How does an antibody grip a small, helical surface where charged side chains crowd around nonpolar ones and exposed backbone? That is the problem posed by large ribosomal subunit protein eL13 from a Candidatus Bathyarchaeota archaeon. All structures and outcomes here come from computer prediction, with nothing measured in an assay.

Target: MSKAEAPKPIVSRRIGASFKTRIGRGFSIEELREVGLSVTEARKLGIYVDERRKSKHPENVEALKSWLKNTIKKA

Starting antibody Fv: VH: QVQLVQSGAEVKKPGASVKVSCKASGYDSDFSNIHWVRQAPGQGLEWMGEIKLYLGTANYNEKFNTRVTMTRDTSTSTVYMELSSLRSEDTAVYYCVLMYYDESSGLKFYWGQGTTVTVSS VL: DIQLTQSPSFLSASVGDRVTITCSASTSFDYFEWYQQKPGKAPKLLIYTADNLQSGVPSRFSGSGSGTEFTLTISSLQPEDFATYYCHQEYDGTNTFGQGTKLEIK

Predicted starting complex, target first:
């Protein structure tokens, strides 16, 4: 059962004097490197990628790791 | 205490195959990749490919794509690189390299001791 | 067809000198690293992601660059720094090394 949809990342943006999180379009390349994936490999797995994002959020990396462990079986 | 221990030196004839092993221990992430890099005598470093430890899939340098196979055995924490149709120019030291991201200390590369492969008639 | 061209291929210098090695990339990249290799030894990572000093590497080493041009600088050369230096690039999973720069004692 490896058909579950990949999570979408969170991103931060300024709203007034504070920062809020929102759902981003895709994971940054830095977030992908921490789980060992290139852009092409991530997209083949159904992971959303935003090549323009430069940020790395630990929450996003943990979400990817959890999704990979729970959805994609180890070979 | 990350360690990568490679199999011993090999002497092969042209046309044969070689399979080099790399046993990786002492790290705590399923999400590391093992790269293979070779260095011919007196020459620079040449990337051959990588295997994703979690997925078991490999990504090869196009130069070697038809001749190289990278596999893993999770039960023994060992990866393998097999190079077929050997030629004299394949004489080199072959390294396995663990790329490991440590959030507190950054990117780490751990190199095996190298395996000398000599291809001669 | 990804290429990394290092300059110079050879460099002769004295202890205490400031040394600069450059690397020119032919295409886009995701990541850029500098390595040091001593004879008979495996390479050692010095700089990752263009300008981040690896843990345990002396602060006399620094990396910089933008676009397709990158530099490794050793601010005051020490006897243990005589080695061969390689740049490395990763682009969408493809890894490429420069041809190397041999740094020798003058």
């Amino acid at each position: 059962m490896s058909k579950a949809e990949a999570p979408k990342p969170i991103v931060s943006r300024r709203i007034g004097a504070s920062f809020k999180t929102r759902i981003g379009r895709g994971f940054s390349i830095e977030e992908l490197r921490e789980v060992g994936l290139s852009v092409t490999e991530a997209r083949k797995l159904g992971i959303y990628v935003d090549e323009r994002r430069k940020s790395k959020h630990p929450e996003n990396v943990e979400a990817l790791k959890s999704w990979l462990k729970n959805t994609i079986k180890k070979a | 205490q990350v360690q990568l221990v490679q199999s011993g030196a090999e002497v092969k004839k042209p046309g044969a195959s070689v399979k080099v092993s790399c046993k990786a221990s002492g790290y705590d992430s399923d999400f590391s990749n093992i790269h293979w890099v070779r260095q011919a005598p007196g020459q620079g470093l040449e990337w051959m490919g990588e295997i994703k430890l979690y997925l078991g899939t490999a990504n090869y340098n196009e130069k070697f794509n038809t001749r190289v196979t990278m596999t893993r055995d999770t039960s023994t924490s060992t990866v393998y690189m097999e190079l077929s149709s050997l030629r004299s120019e394949d004489t080199a030291v072959y390294y396995c390299v663990l790329m490991y991201y440590d959030e507190s200390s950054g990117l780490k590369f751990y190199w095996g001791q190298g395996t000398t492969v000599t291809v001669s008639s | 067809d990804i290429q990394l061209t290092q300059s110079p291929s050879f460099l002769s210098a004295s202890v205490g000198d400031r040394v600069t090695i450059t690397c020119s990339a032919s295409t886009s990249f995701d990541y850029f690293e500098w390595y040091q290799q001593k004879p008979g030894k495996a390479p050692k990572l010095l700089i990752y992601t263009a300008d981040n000093l690896q843990s345990g590497v002396p602060s006399r080493f620094s990396g910089s660059g933008s676009g397709t041009e990158f530099t490794l600088t050793i601010s005051s050369l020490q006897p243990e720094d005589f080695a061969t230096y390689y740049c490395h690039q990763e682009y969408d999973g493809t890894n490429t090394f420069g041809q190397g720069t041999k740094l020798e004692i003058k």

Numbering runs sequentially along each chain. Binder residues are marked VH or VL, and unmarked residues are the target's. Each trial is made on, and compared with, the best design so far.

Suppose VH F31->Q replaces the CDR-H1 ring that rests against V35, K65, L68 and K69. Would the binder be predicted to bind more poorly?

Result: Yes, more poorly, so the mutation is dropped. The model cannot place the binder reliably. A polar amide probably cannot cover the valine, leucine and lysine carbons as the ring does.

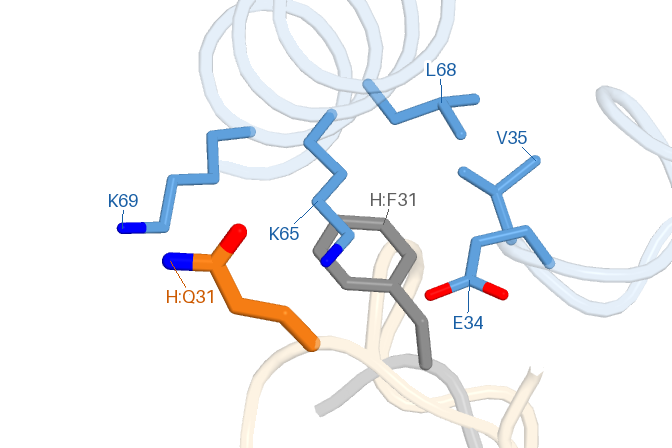
VH F31->Q near V35, K65, L68 and K69, with the old side chain gray, the new one orange and target residues blue. Only one of the repeated predictions is pictured each time, with dashes for its possible hydrogen bonds; a bond that most other predictions lack is treated as absent in the text.

VH Y101 in CDR-H3 lies against E34 and hydrogen-bonds to K56, while VL G93 in CDR-L3 grazes S38. Does predicted binding survive VH Y101->K + VL G93->P intact?

Result: No, it weakens sharply, and the pair is discarded. No dependable complex emerges. Lysine might repel K56, or proline might distort its loop, but the effects cannot be separated.

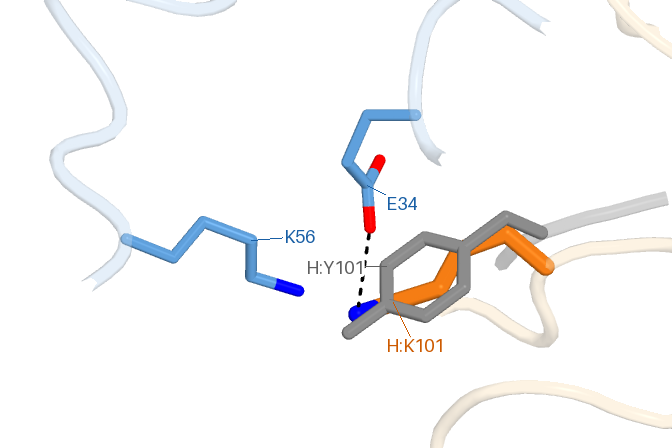
VH Y101->K with E34 and K56.

VH N59 in CDR-H2 just brushes E41. Would VH N59->D disrupt modelled binding?

Result: Yes, it is disrupted, so asparagine stays. The new carboxylate sits near E41, and the like charges probably repel.

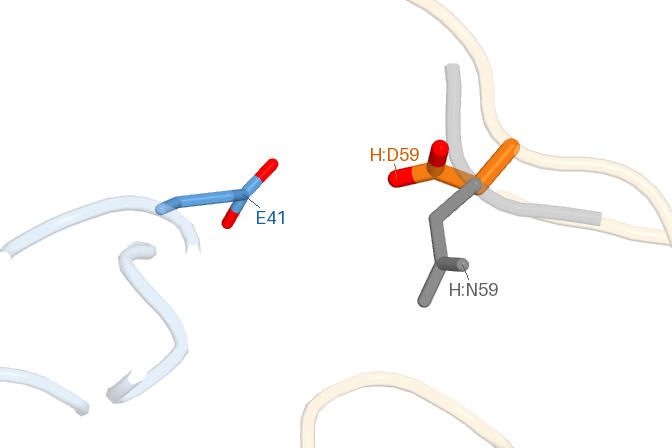
VH N59->D beside E41.

Consider VL E33->D, which shortens a CDR-L1 acid salt-bridged to R33. Does it raise, lower or preserve predicted binding?

Result: It preserves it, and the starting design stands. Aspartate still reaches R33, suggesting that charge matters more than length here. Elsewhere, VH D30 switches its salt bridge from K74 to K69.

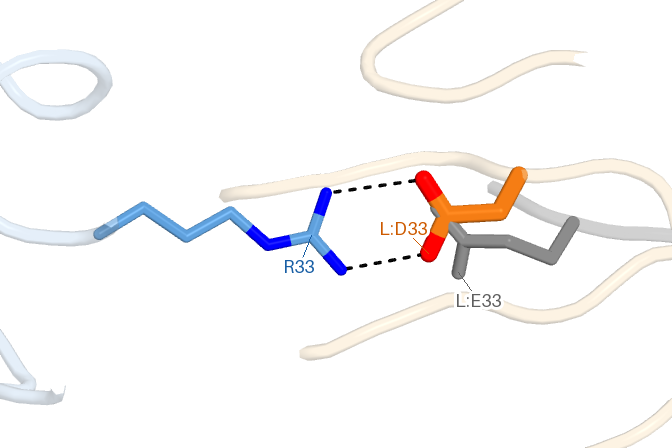
VL E33->D with R33.

VL D92 in CDR-L3 hydrogen-bonds to S38, T40 and the backbone of V39 and T40. Is VL D92->L expected to improve or spoil binding?

Result: It seems to do neither and is not adopted. Leucine only skims T40, and the salt bridge from VL E90 to R33 disappears, while VH L107 gains contact with R33. The lost hydrogen bonds may be worth little more than bonds to water.

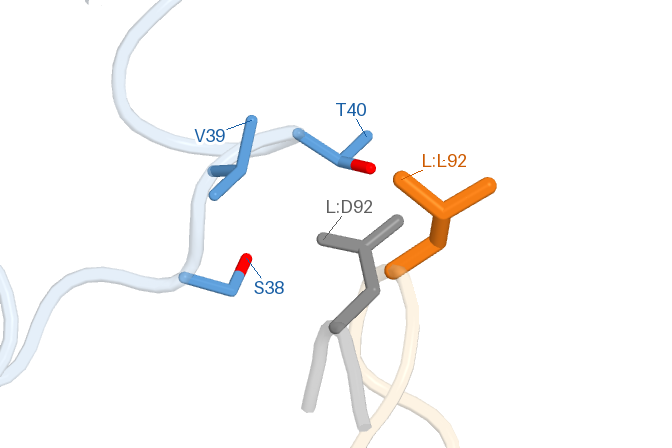
VL D92->L near S38, V39 and T40.

Suppose VH F31->V + VL G93->Y are present, shrinking the side chain on V35, K65, L68 and K69 and enlarging the one near S38. Would predicted binding be poorer?

Result: Yes, far poorer, and neither is kept. The binder's position becomes uncertain. Valine may leave a gap or tyrosine may crowd the interface, and either could be responsible.

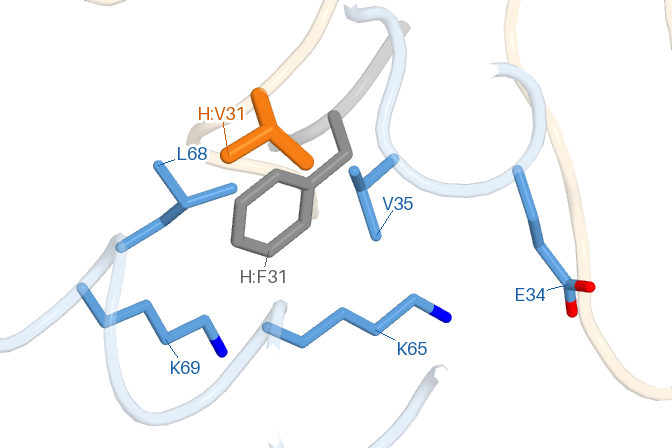
VH F31->V near V35, K65, L68 and K69.

Does modelled binding remain intact when VH F31->T alone replaces the ring on V35, K65, L68 and K69?

Result: No, it weakens greatly, so phenylalanine remains. No trustworthy arrangement is found. Threonine is probably too small to span this patch.

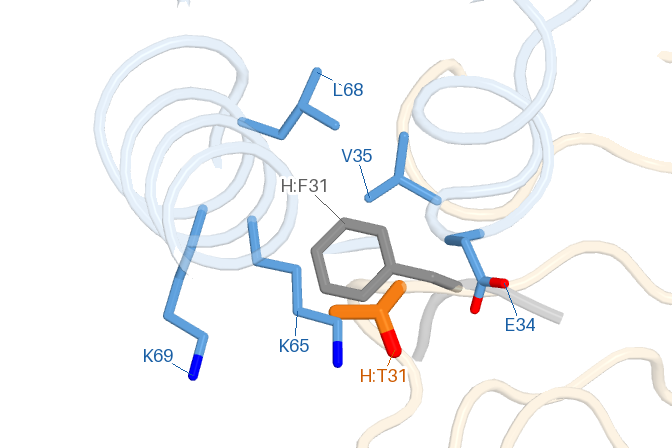
VH F31->T near V35, K65, L68 and K69.

VH N33 in CDR-H1 rests on G36 and hydrogen-bonds to its backbone. Would VH N33->A disrupt predicted binding?

Result: No, binding looks undisturbed, though the mutation is not carried forward. Alanine makes no lasting target contact. VH K52, already bonded to the G36 backbone, now also lies against that residue and may compensate.

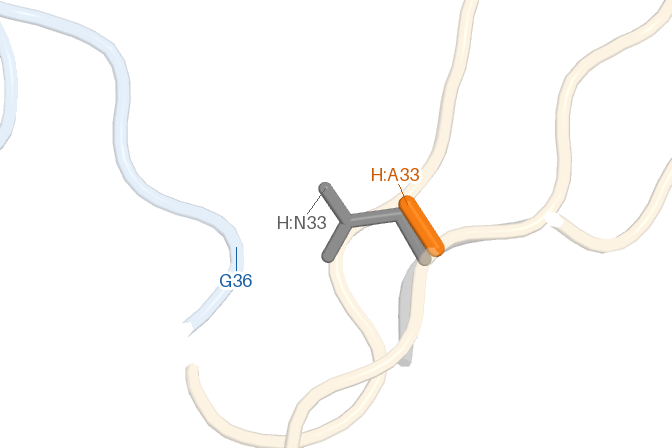
VH N33->A beside G36.

Consider VH Y101->E + VL D92->Q, altering the tyrosine on E34 and K56 and the acid bonded to S38, V39 and T40. Does computed binding rise, fall or hold?

Result: It falls steeply, and both are rejected. The model settles on no convincing complex. Since VL D92 tolerates leucine, suspicion falls on repulsion between the new glutamate and E34, but this pairing cannot prove it.

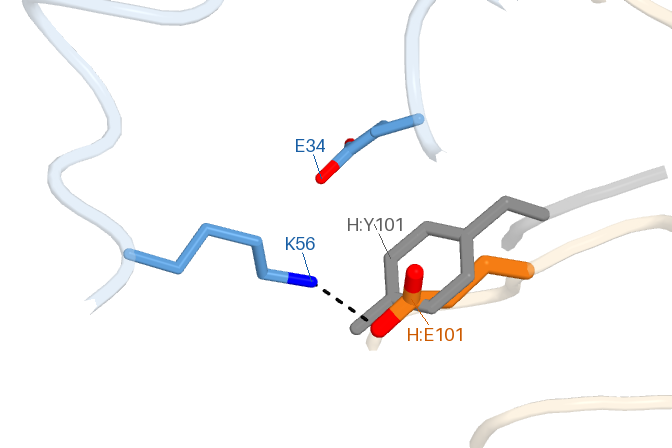
VH Y101->E with E34 and K56.

VH L55 in CDR-H2 lightly touches L37, L45 and I72, and VH M99 in CDR-H3 leans on R33. Does VH L55->F + VH M99->Q tend to improve or spoil predicted binding?

Result: It improves it, and both enter the best design so far. Phenylalanine nestles against L37, L68 and I72, while glutamine keeps only faint contact with R33. VH L107 now meets R33, VH D30 adds a salt bridge to K69, and VH Y54 gains a backbone hydrogen bond with A75 but leaves L68. Fuller nonpolar packing is a plausible cause, although neither mutation is tested alone.

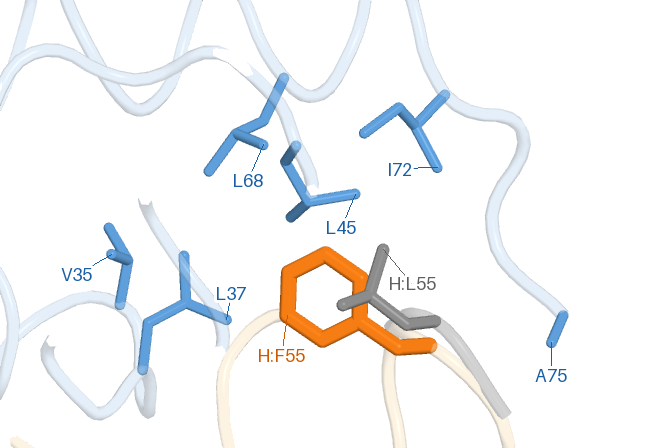
VH L55->F among L37, L45, L68 and I72.

Suppose VH F31->L puts an aliphatic side chain in place of the ring on V35, K65, L68 and K69. Would the modelled binder be a poorer one?

Result: Yes, a much poorer one, and the mutation is dropped. Its placement on the target is unreliable. Being nonpolar is apparently insufficient, and the patch seems to need a broad, flat ring.

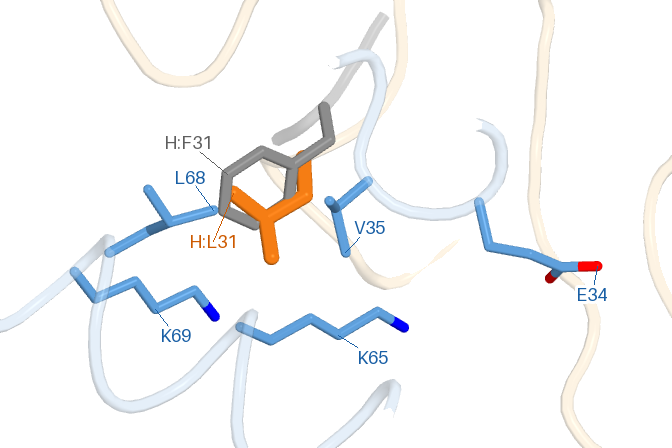
VH F31->L near V35, K65, L68 and K69.

VH F31 still covers the same patch, while VH N59 now has no stable target contact. Does predicted binding survive VH F31->S + VH N59->D?

Result: No, it weakens severely, and neither is retained. No clear binding mode appears. Ring removal and this aspartate have each been unfavorable separately, so both may contribute.

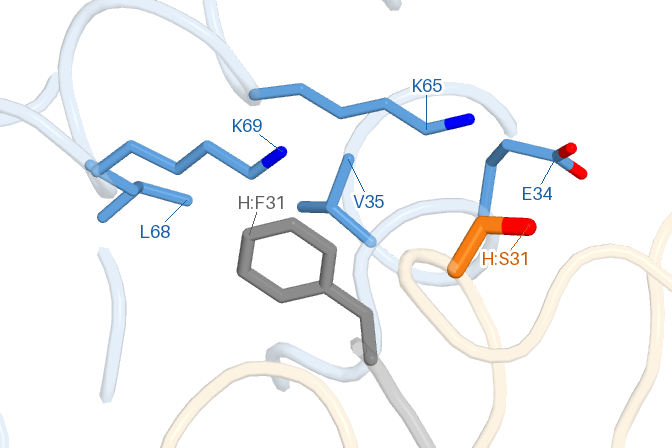
VH F31->S near V35, K65, L68 and K69.

VH Y101 now lies against both E34 and K56 and hydrogen-bonds to the latter. Would VH Y101->Q disrupt computed binding?

Result: No, it looks much the same, and tyrosine stays. Glutamine keeps the E34 contact and loses K56, so the ring and its hydrogen bond appear dispensable. Whether charge is tolerated remains open, because lysine and glutamate each came with another mutation.

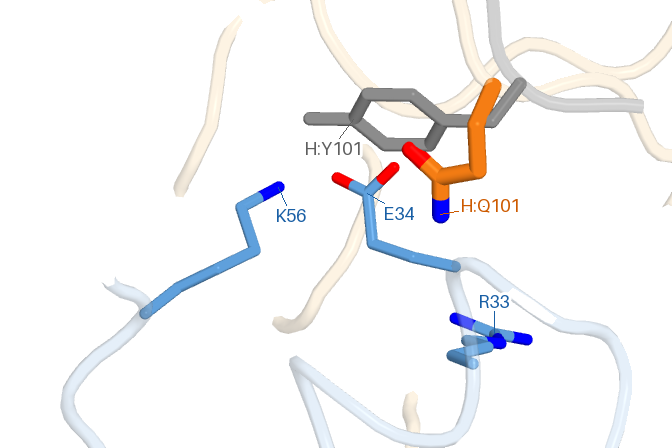
VH Y101->Q near R33, E34 and K56.

Consider VL E90->R, which reverses a CDR-L3 charge salt-bridged to R33. Does it raise, lower or preserve predicted binding?

Result: It lowers it drastically, so glutamate stays. The complex cannot be modelled with confidence. A bulky positive group facing R33 probably adds repulsion to the loss of the salt bridge.

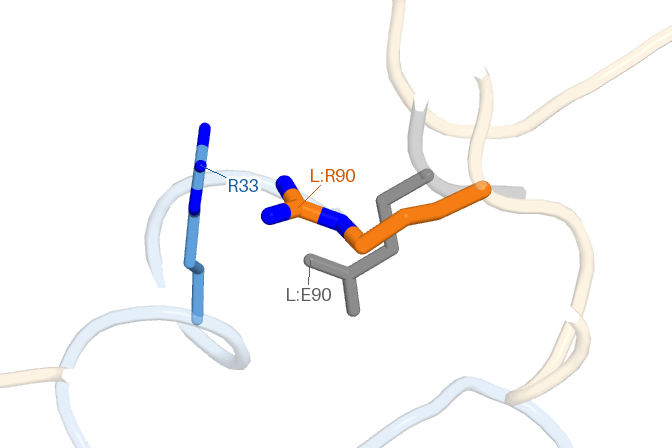
VL E90->R with R33.

VH L107 in CDR-H3 rests against R33. Is VH L107->W expected to help or harm binding?

Result: It helps, and joins the best design so far. Tryptophan contacts both R33 and E34. Its wide ring probably covers more of this helix, and aromatic faces generally suit arginine.

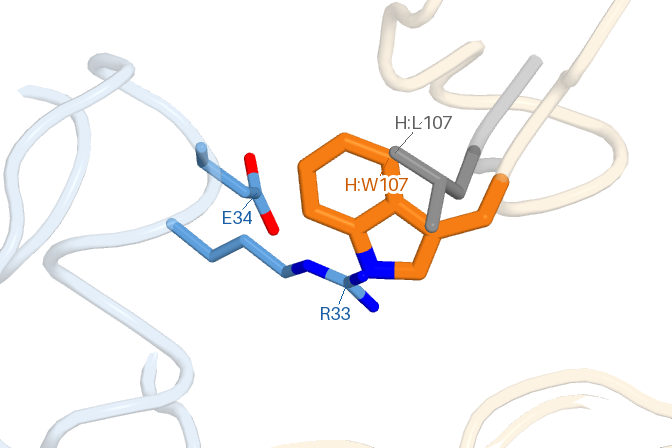
VH L107->W with R33 and E34.

VL Y31 in CDR-L1 lies against I29, E30 and R33 and hydrogen-bonds to the backbone of I29 and E30. Suppose VL Y31->F removes its hydroxyl. Would predicted binding be poorer?

Result: No, better, and the mutation is kept. The ring still touches the same residues, without the hydrogen bonds. The contacts do not explain the gain, though burying the hydroxyl may have cost more than its bonds repaid.

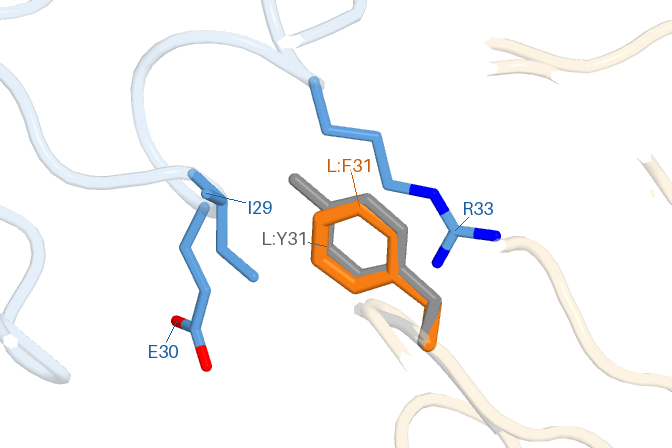
VL Y31->F with I29, E30 and R33.

The best design overall carries VH L55->F + VH M99->Q + VH L107->W + VL Y31->F. Its interface is modelled with confidence, and its predicted binding is far better than that of the starting design.

Final design: VH: QVQLVQSGAEVKKPGASVKVSCKASGYDSDFSNIHWVRQAPGQGLEWMGEIKLYFGTANYNEKFNTRVTMTRDTSTSTVYMELSSLRSEDTAVYYCVLQYYDESSGWKFYWGQGTTVTVSS VL: DIQLTQSPSFLSASVGDRVTITCSASTSFDFFEWYQQKPGKAPKLLIYTADNLQSGVPSRFSGSGSGTEFTLTISSLQPEDFATYYCHQEYDGTNTFGQGTKLEIK

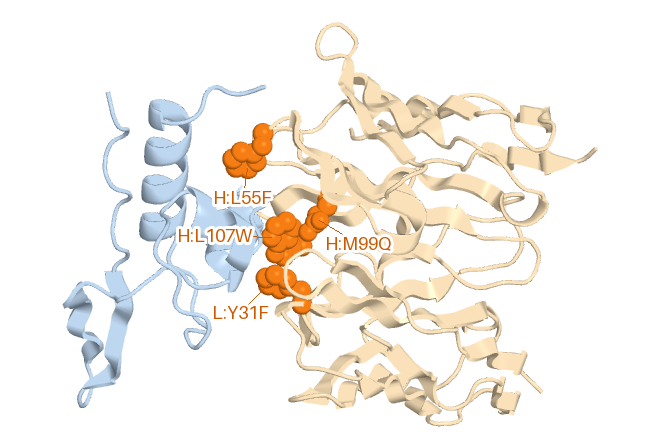
The final complex, with the target pale blue, the binder pale orange and side chains that differ from the start as orange spheres.

For this target, the predictions favor aromatic rings on two regions. On one side, VH F31 covers V35, K65, L68 and K69, with VH F55 nearby on L37, L68 and I72, although the latter's benefit is seen only alongside VH Q99. On the other, VH W107 and VL F31 cover the helix bearing I29, E30, R33 and E34.

They also favor complementary charge, with acids at VL 33 and VL 90 facing R33. Salt bridges from VH K52 to E41 and from VH D30 to K69 and K74, and backbone bonds from VH Y54, are present but untested. The hydrogen bonds of VH N33, VH Y101 and VL D92 each look expendable. The changes to avoid are a nonaromatic residue at VH 31, an acid at VH 59 beside E41, and a positive charge at VL 90 opposite R33.